The target is an antitoxin SocA-like Panacea domain-containing protein from Fusobacterium, or possibly one domain of it.

Target sequence: MEKIVDIAKYLSKKYFSEKGELIDEMKLHKITFFIQKESFSRYGEPMFEEDFEGWKLGPVCRAIRKDFEKIQKFKDKVFLEKENIEIVDFIFEKYKDMNSYELSHLTHLEYSWIKSRIGIENGENGNVIISKEDIFLDAKELNS

Starting minibinder, 69 residues: SAKREARREVLEKVRQQAEAIANGERSAADFGQPYVVDENGRIHPLTDAQVRRDYRELAEKLDRILARL

Modelled complex:
């Protein structure tokens, strides 16, 4: 089981190494969401325990928000398990060149996010937890 | 069971929302503004056609799941 902040640090360093610029926070939230979905798809298991909330522009993890400044400093050595790196790299390659609002749209098509928005008024961020069970449903039932 | 009925009810609500967007009866902008980056790096809203197609596909996927419950 990985820490989402360690995954985010790995992604941020990889993005900077390839693009010469800092990854924006919105992209970080969306790529980590799709990493969790991919972990469920391949192994039926979450990669990390931290939950996402269903915000207006897509899933948000509060741990990433809290540590975002630290995530971008590249000072810490990060260890990820080899099998998890394969998933992380696969998802990074798939989405690294997509802009953050396009990624937001893709997350709006996920049942798990839509469910978290039920009863939320237009324009509000909301704070409903996107359950791992719903992300698992996205990964196994809706990914044909 | 009560759990299965509750899951079906939620899935049907999500399917109905997706179908309403696909038919132009509800705006996807209610979830934020979807858009794309063109070949010149300029940001544009997603076209209505692309938005409707994406939500039609979602509604069809949800229909297949609901048929198996």
């Amino acid at each position: 089981m990985e820490k989402i902040v360690d995954i985010a640090k790995y992604l941020s360093k990889k993005y900077f190494s390839e693009k010469g610029e800092l990854i924006d926070e919105m992209k970080l939230h969306k790529i980590t969401f799709f990493i969790q979905k991919e972990s469920f798809s391949r192994y039926g298991e979450p990669m990390f325990e931290e939950d996402f909330e269903g915000w207006k522009l897509g899933p948000v993890c509060r741990a990433i928000r809290k540590d975002f400044e630290k995530i971008q400093k590249f000072k810490d050595k990060v260890f990820l398990e080899k099998e998890n790196i394969e998933i992380v790299d696969f998802i990074f390659e798939k989405y690294k060149d997509m802009n953050s609002y396009e990624l937001s749209h893709l997350t709006h098509l996920e049942y798990s996010w839509i469910k978290s928005r039920i009863g939320i008024e237009n324009g509000e961020n909301g704070n409903v937890i996107i359950s791992k069970e719903d992300i698992f449903l996205d990964a196994k039932e809706l990914n044909s | 069971s009560a759990k299965r009925e509750a899951r079906r009810e939620v899935l049907e609500k999500v399917r109905q929302q997706a179908e309403a967007i696909a038919n132009g009866e509800r705006s996807a902008a209610d979830f934020g503004q979807p858009y794309v980056v063109d070949e010149n790096g300029r940001i544009h809203p997603l076209t209505d056609a692309q938005v409707r197609r994406d939500y039609r596909e979602l509604a069809e996927k949800l229909d297949r799941i609901l048929a198996r419950l």

The site is a mostly helical surface that includes target H105, H108, L109, Y111 and E141. Nothing here is measured in a laboratory: both the structures and the effects of mutations are computed predictions. Each round mutates the baseline, the best design so far, and is compared with it.

Problem: Does K61L weaken binding?

Solution: Yes, it is predicted to. Binder K61, in helix 2, has no steady target contact, and the leucine variant cannot be placed reliably, so contacts do not explain the loss.

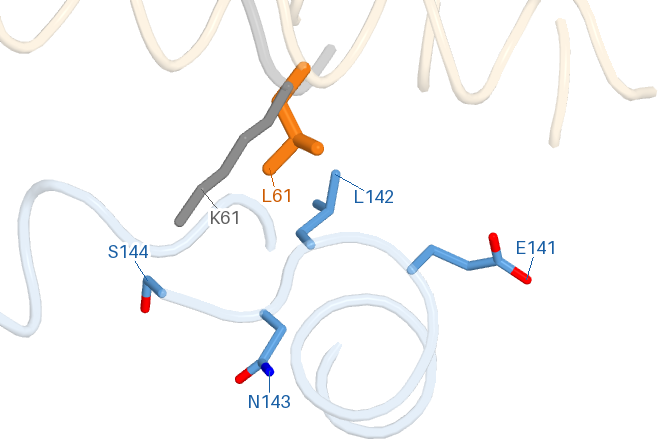
K61L near target E141 and L142, with the old side chain gray, the new one orange and target residues blue. Here and below, any dashes link polar atoms that lie close in one sampled model; the description keeps to bonds found in a majority of the models.

Problem: State how L58W alters the interaction with the target.

Solution: The predicted interaction is probably diminished. Binder L58, in helix 2, rests against target L109. Tryptophan may be too bulky there, although its placement is uncertain.

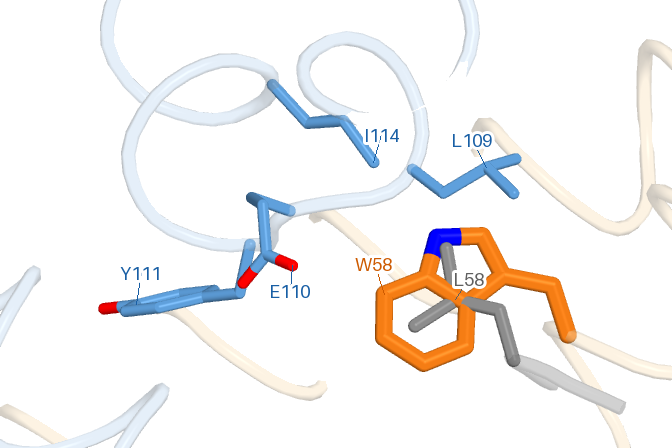
L58W beside target L109, Y111 and I114.

Problem: Which binds more tightly, L58K+L62Q or the baseline?

Solution: The baseline is expected to. In helix 2, L58 touches target L109, while L62 has no steady partner. The variant has no dependable fit. Polar replacements may disrupt hydrophobic packing, but neither mutation is isolated.

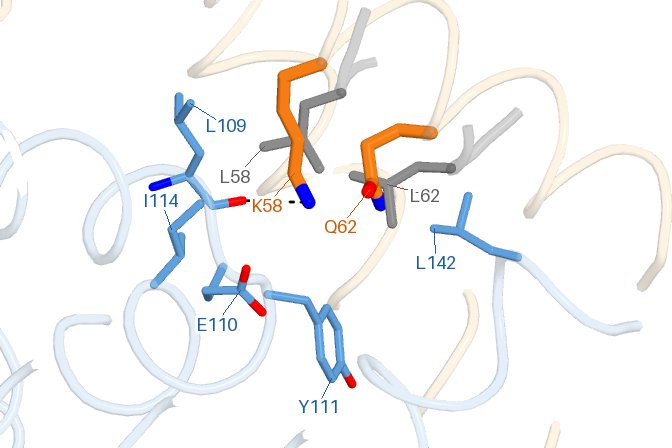
L58K+L62Q near target L109, Y111 and L142.

Problem: Is binding diminished in the D54N variant?

Solution: Yes, predicted binding is diminished. Binder D54, in helix 2, hydrogen-bonds to target H105 and touches L109. The variant's contacts are uncertain, but asparagine is similar in size and neutral, suggesting that the charge matters.

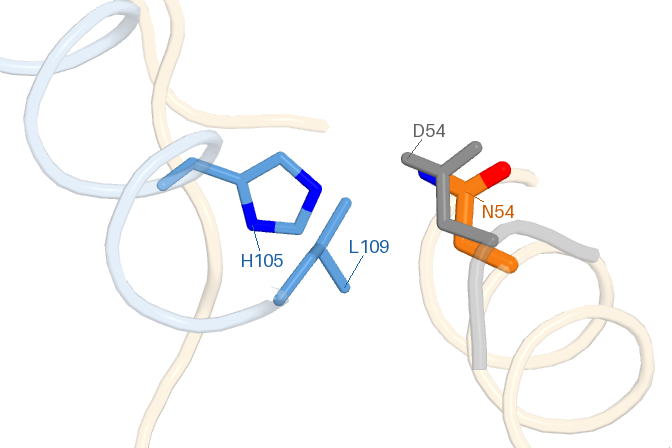
D54N laid onto the earlier pose, with target H105 and L109.

Problem: Is binding better after V14E+L46V, or not?

Solution: Not better; it is predicted to be worse. Binder V14, in helix 1, meets target Y111 and I114, and loop residue L46 meets target H105. The variant cannot be positioned with confidence. A charge on a hydrophobic patch, a shorter loop side chain, or both could be responsible.

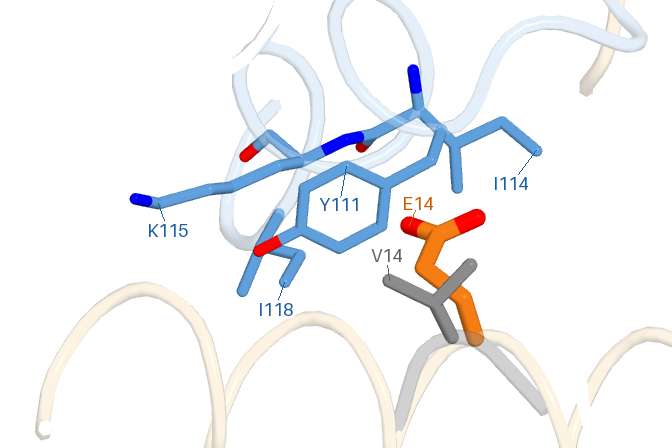
V14E laid onto the earlier pose, with target Y111 and I114.

Problem: Gain, loss or no change from D54E?

Solution: A predicted loss. Glutamate keeps the charge but adds a carbon, and no reliable complex emerges. Together with D54N, this suggests that the bond to target H105 needs aspartate's reach as well as its charge.

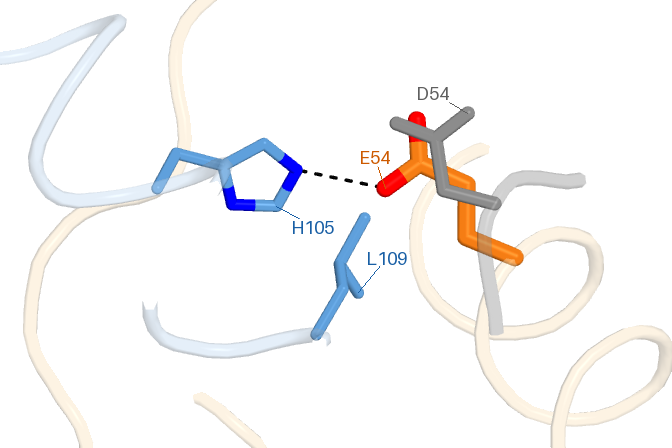
D54E beside target H105 and L109.

Problem: Does R7Y weaken binding?

Solution: No, predicted binding looks unaffected. Neither side chain at this helix 1 position steadily touches the target in this comparison. The baseline keeps R7.

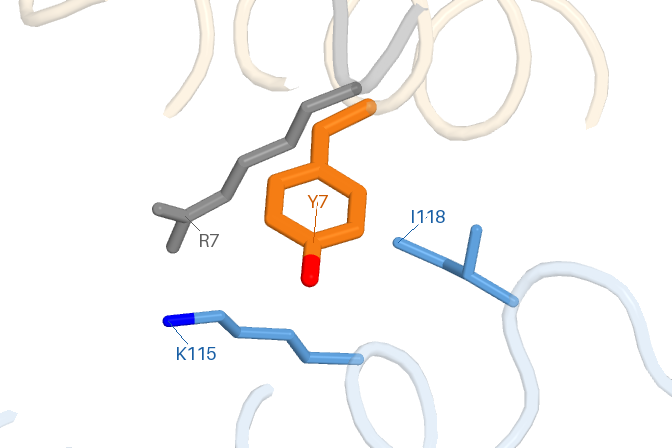
R7Y near target K115 and I118, with the old binder laid onto the new pose.

Problem: State how Y55F alters the interaction.

Solution: The modelled interaction is diminished. Binder Y55, in helix 2, lies against target L109. The variant's placement is unclear, but phenylalanine lacks only the hydroxyl, which hints at a polar role for that group.

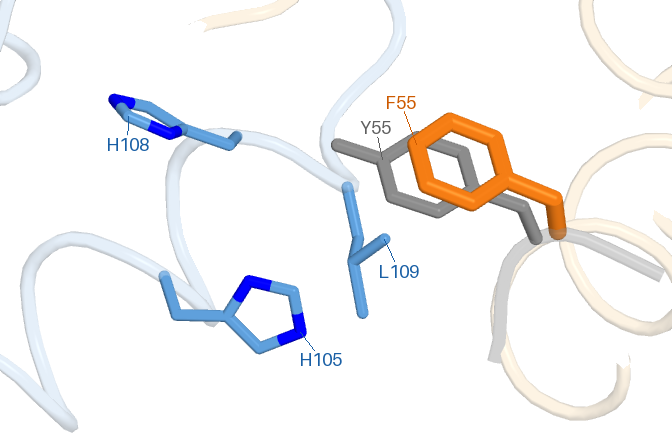
Y55F beside target H105, H108 and L109.

Problem: Which binds more tightly, V10I or the baseline?

Solution: Neither; they are predicted to be about equivalent. Both side chains reach from helix 1 to target Y111 and K115, so the extra carbon seems to add little. V10 stays.

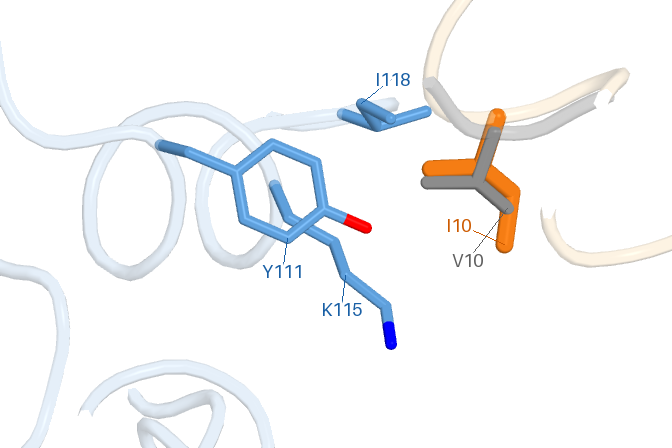
V10I beside target Y111 and K115.

Problem: Is binding diminished in the F31W variant?

Solution: No; predicted binding is greatly enhanced, and this becomes the baseline. Binder loop residue F31 touches target H108 and W113, with a backbone hydrogen bond to H108. W31 instead meets target I114, and binder I43 gains contact with target Y101. The larger ring may fill this region better.

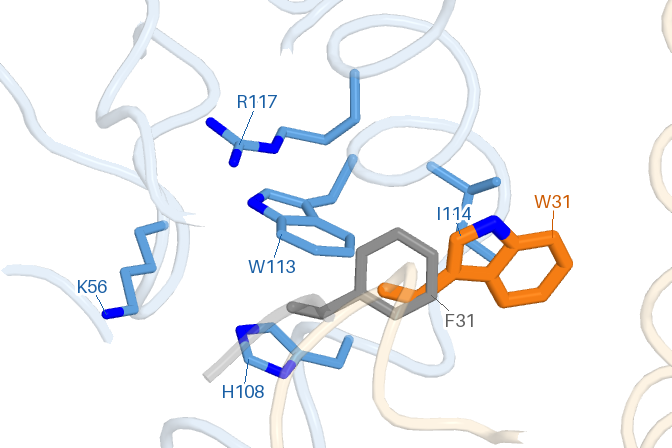
F31W among target H108, W113 and I114.

Problem: Is binding better after V14L+W31Y, or not?

Solution: It is predicted to be far worse. Binder V14 touches target Y111 and I114, and W31 also leans on I114, whereas the variant has no trustworthy arrangement. Leucine may crowd the patch or tyrosine may underfill it; their effects cannot be separated.

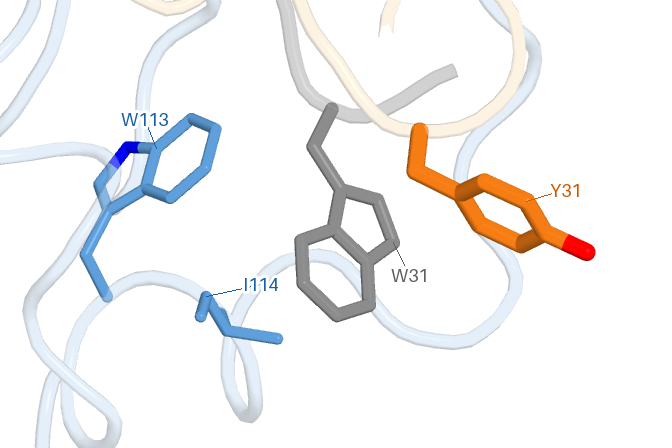
W31Y laid onto the earlier pose, with target W113 and I114.

Problem: Gain, loss or no change from V36G+V37R?

Solution: A predicted gain, and both strand 1 mutations join the baseline. Position 36 only grazes target E102 before and after. V37 touches target N99, whereas R37 forms a salt bridge with E102, a plausible but unisolated cause.

The binder also shifts. Its K13, V14 and Q17 gain contacts with target I118, K115 and I114, respectively, while its R7, V10 and W31 lose those with target E133, Y111 and I114.

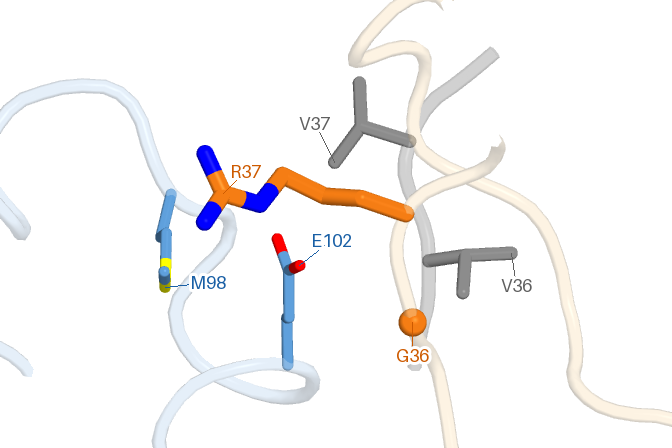
V36G+V37R near target M98 and E102, with the old binder laid onto the new pose.

Problem: Does W31F+K61R weaken binding?

Solution: Yes, predicted binding falls sharply. Binder W31 now touches target H108 and W113, but F31 keeps only W113. R61 preserves K61's packing and hydrogen bond to the backbone of target L142. Elsewhere, binder R37 loses its salt bridge, and Q17 and I43 lose contacts. The smaller ring is the likelier cause, given the earlier F31W round, though K61R may contribute.

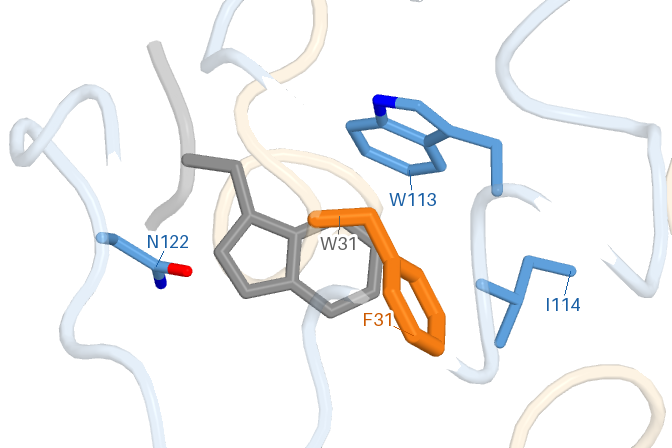
W31F near target W113 and I114, with the old binder laid onto the new pose.

Problem: State how D54N alters the present baseline's interaction.

Solution: The computed interaction is greatly diminished. N54 keeps the hydrogen bond to target H105 and the contact with L109, though binder K13 leaves target I118. The local contacts do not explain so large a drop; perhaps a charged partner suits H105 better.

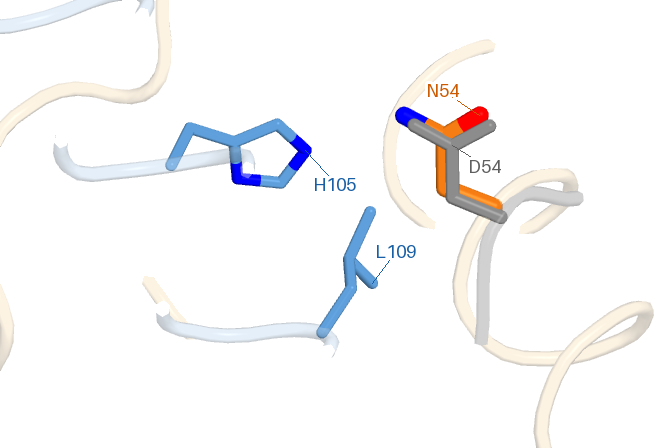
D54N beside target H105 and L109.

Problem: Which binds more tightly, V10D or the baseline?

Solution: V10D is predicted to, and it is carried forward. Aspartate keeps valine's contact with target K115 and adds a salt bridge to it, which isoleucine could not offer. Binder L11 and I43 also gain contacts with target L137 and E102, respectively. Charge pairing probably underlies the gain.

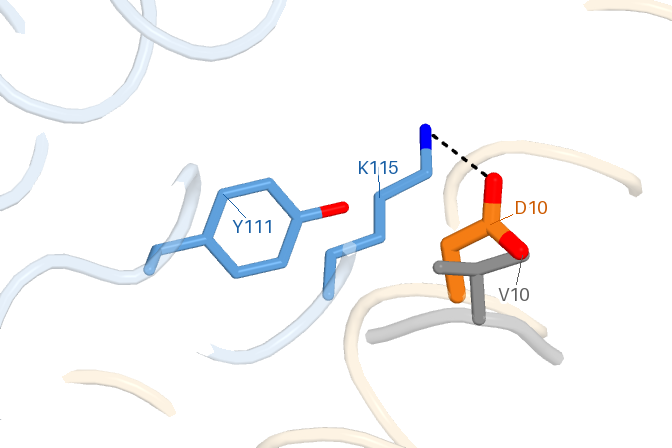
V10D beside target Y111 and K115.

Problem: Is binding diminished in the Y55V+I65L variant?

Solution: Yes, greatly, by prediction. Binder Y55 now hydrogen-bonds to the backbone of target H108 and rests on L109; valine loses the bond and scarcely reaches L109. Further along helix 2, L65 retains target E141 and L142 and adds L137. Contacts around the binder's W31 loop also rearrange. Losing tyrosine seems the likelier cause, consistent with Y55F, but the mutations are not separated.

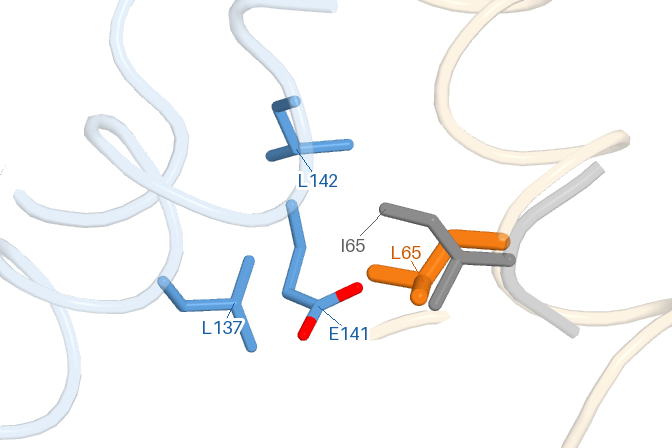
I65L beside target L137, E141 and L142.

Problem: Is binding better after D30S, or not?

Solution: Not better; predicted binding is about unchanged. Serine in this binder loop still touches target N122 but loses aspartate's hydrogen bond to it, suggesting that the bond matters little. D30 stays.

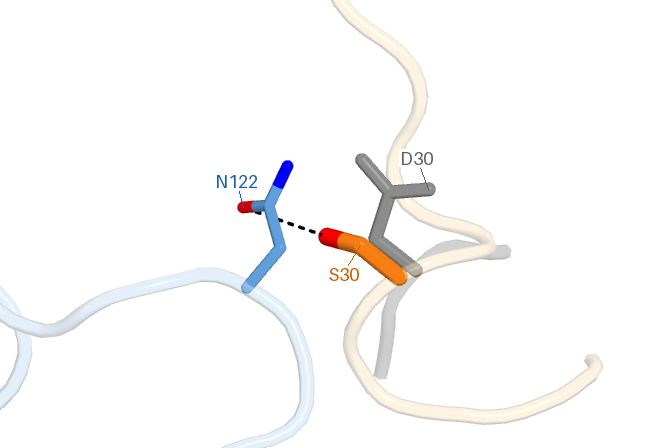
D30S beside target N122.

The best design overall carries V10D+F31W+V36G+V37R and is predicted to bind far better than the start.

Final sequence: SAKREARREDLEKVRQQAEAIANGERSAADWGQPYGRDENGRIHPLTDAQVRRDYRELAEKLDRILARL

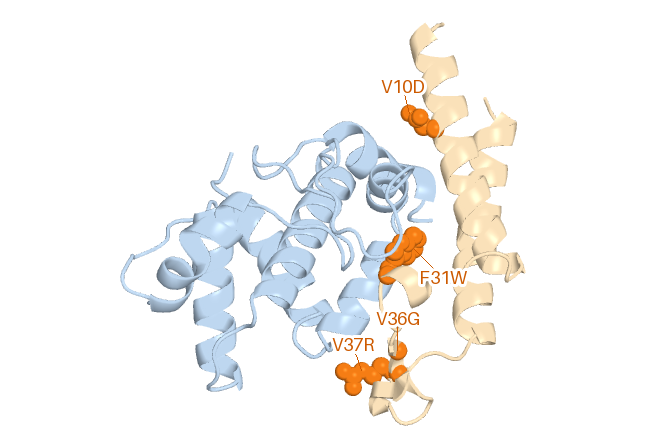
The final complex, with the target pale blue, the binder pale orange and side chains that differ from the start as orange spheres.

For this target, the predictions favor tryptophan at binder position 31, near target H108 and W113, and a helix 2 that presents D54 to target H105, Y55 to the H108 backbone and L58 to L109. Compact, hydrophobic V14 appears to suit target Y111 and I114. Around that core they favor complementary charges: binder D10 facing target K115, and binder R37, tested only with G36, facing target E102. Binder positions 7 and 30 tolerate the replacements tried.

The predictions argue against changing the charge or length of D54, removing the Y55 hydroxyl, shrinking the ring at 31, placing leucine at 61 and, probably, enlarging L58. On the weaker evidence of paired mutations, they also disfavor charges at hydrophobic positions 14 and 58.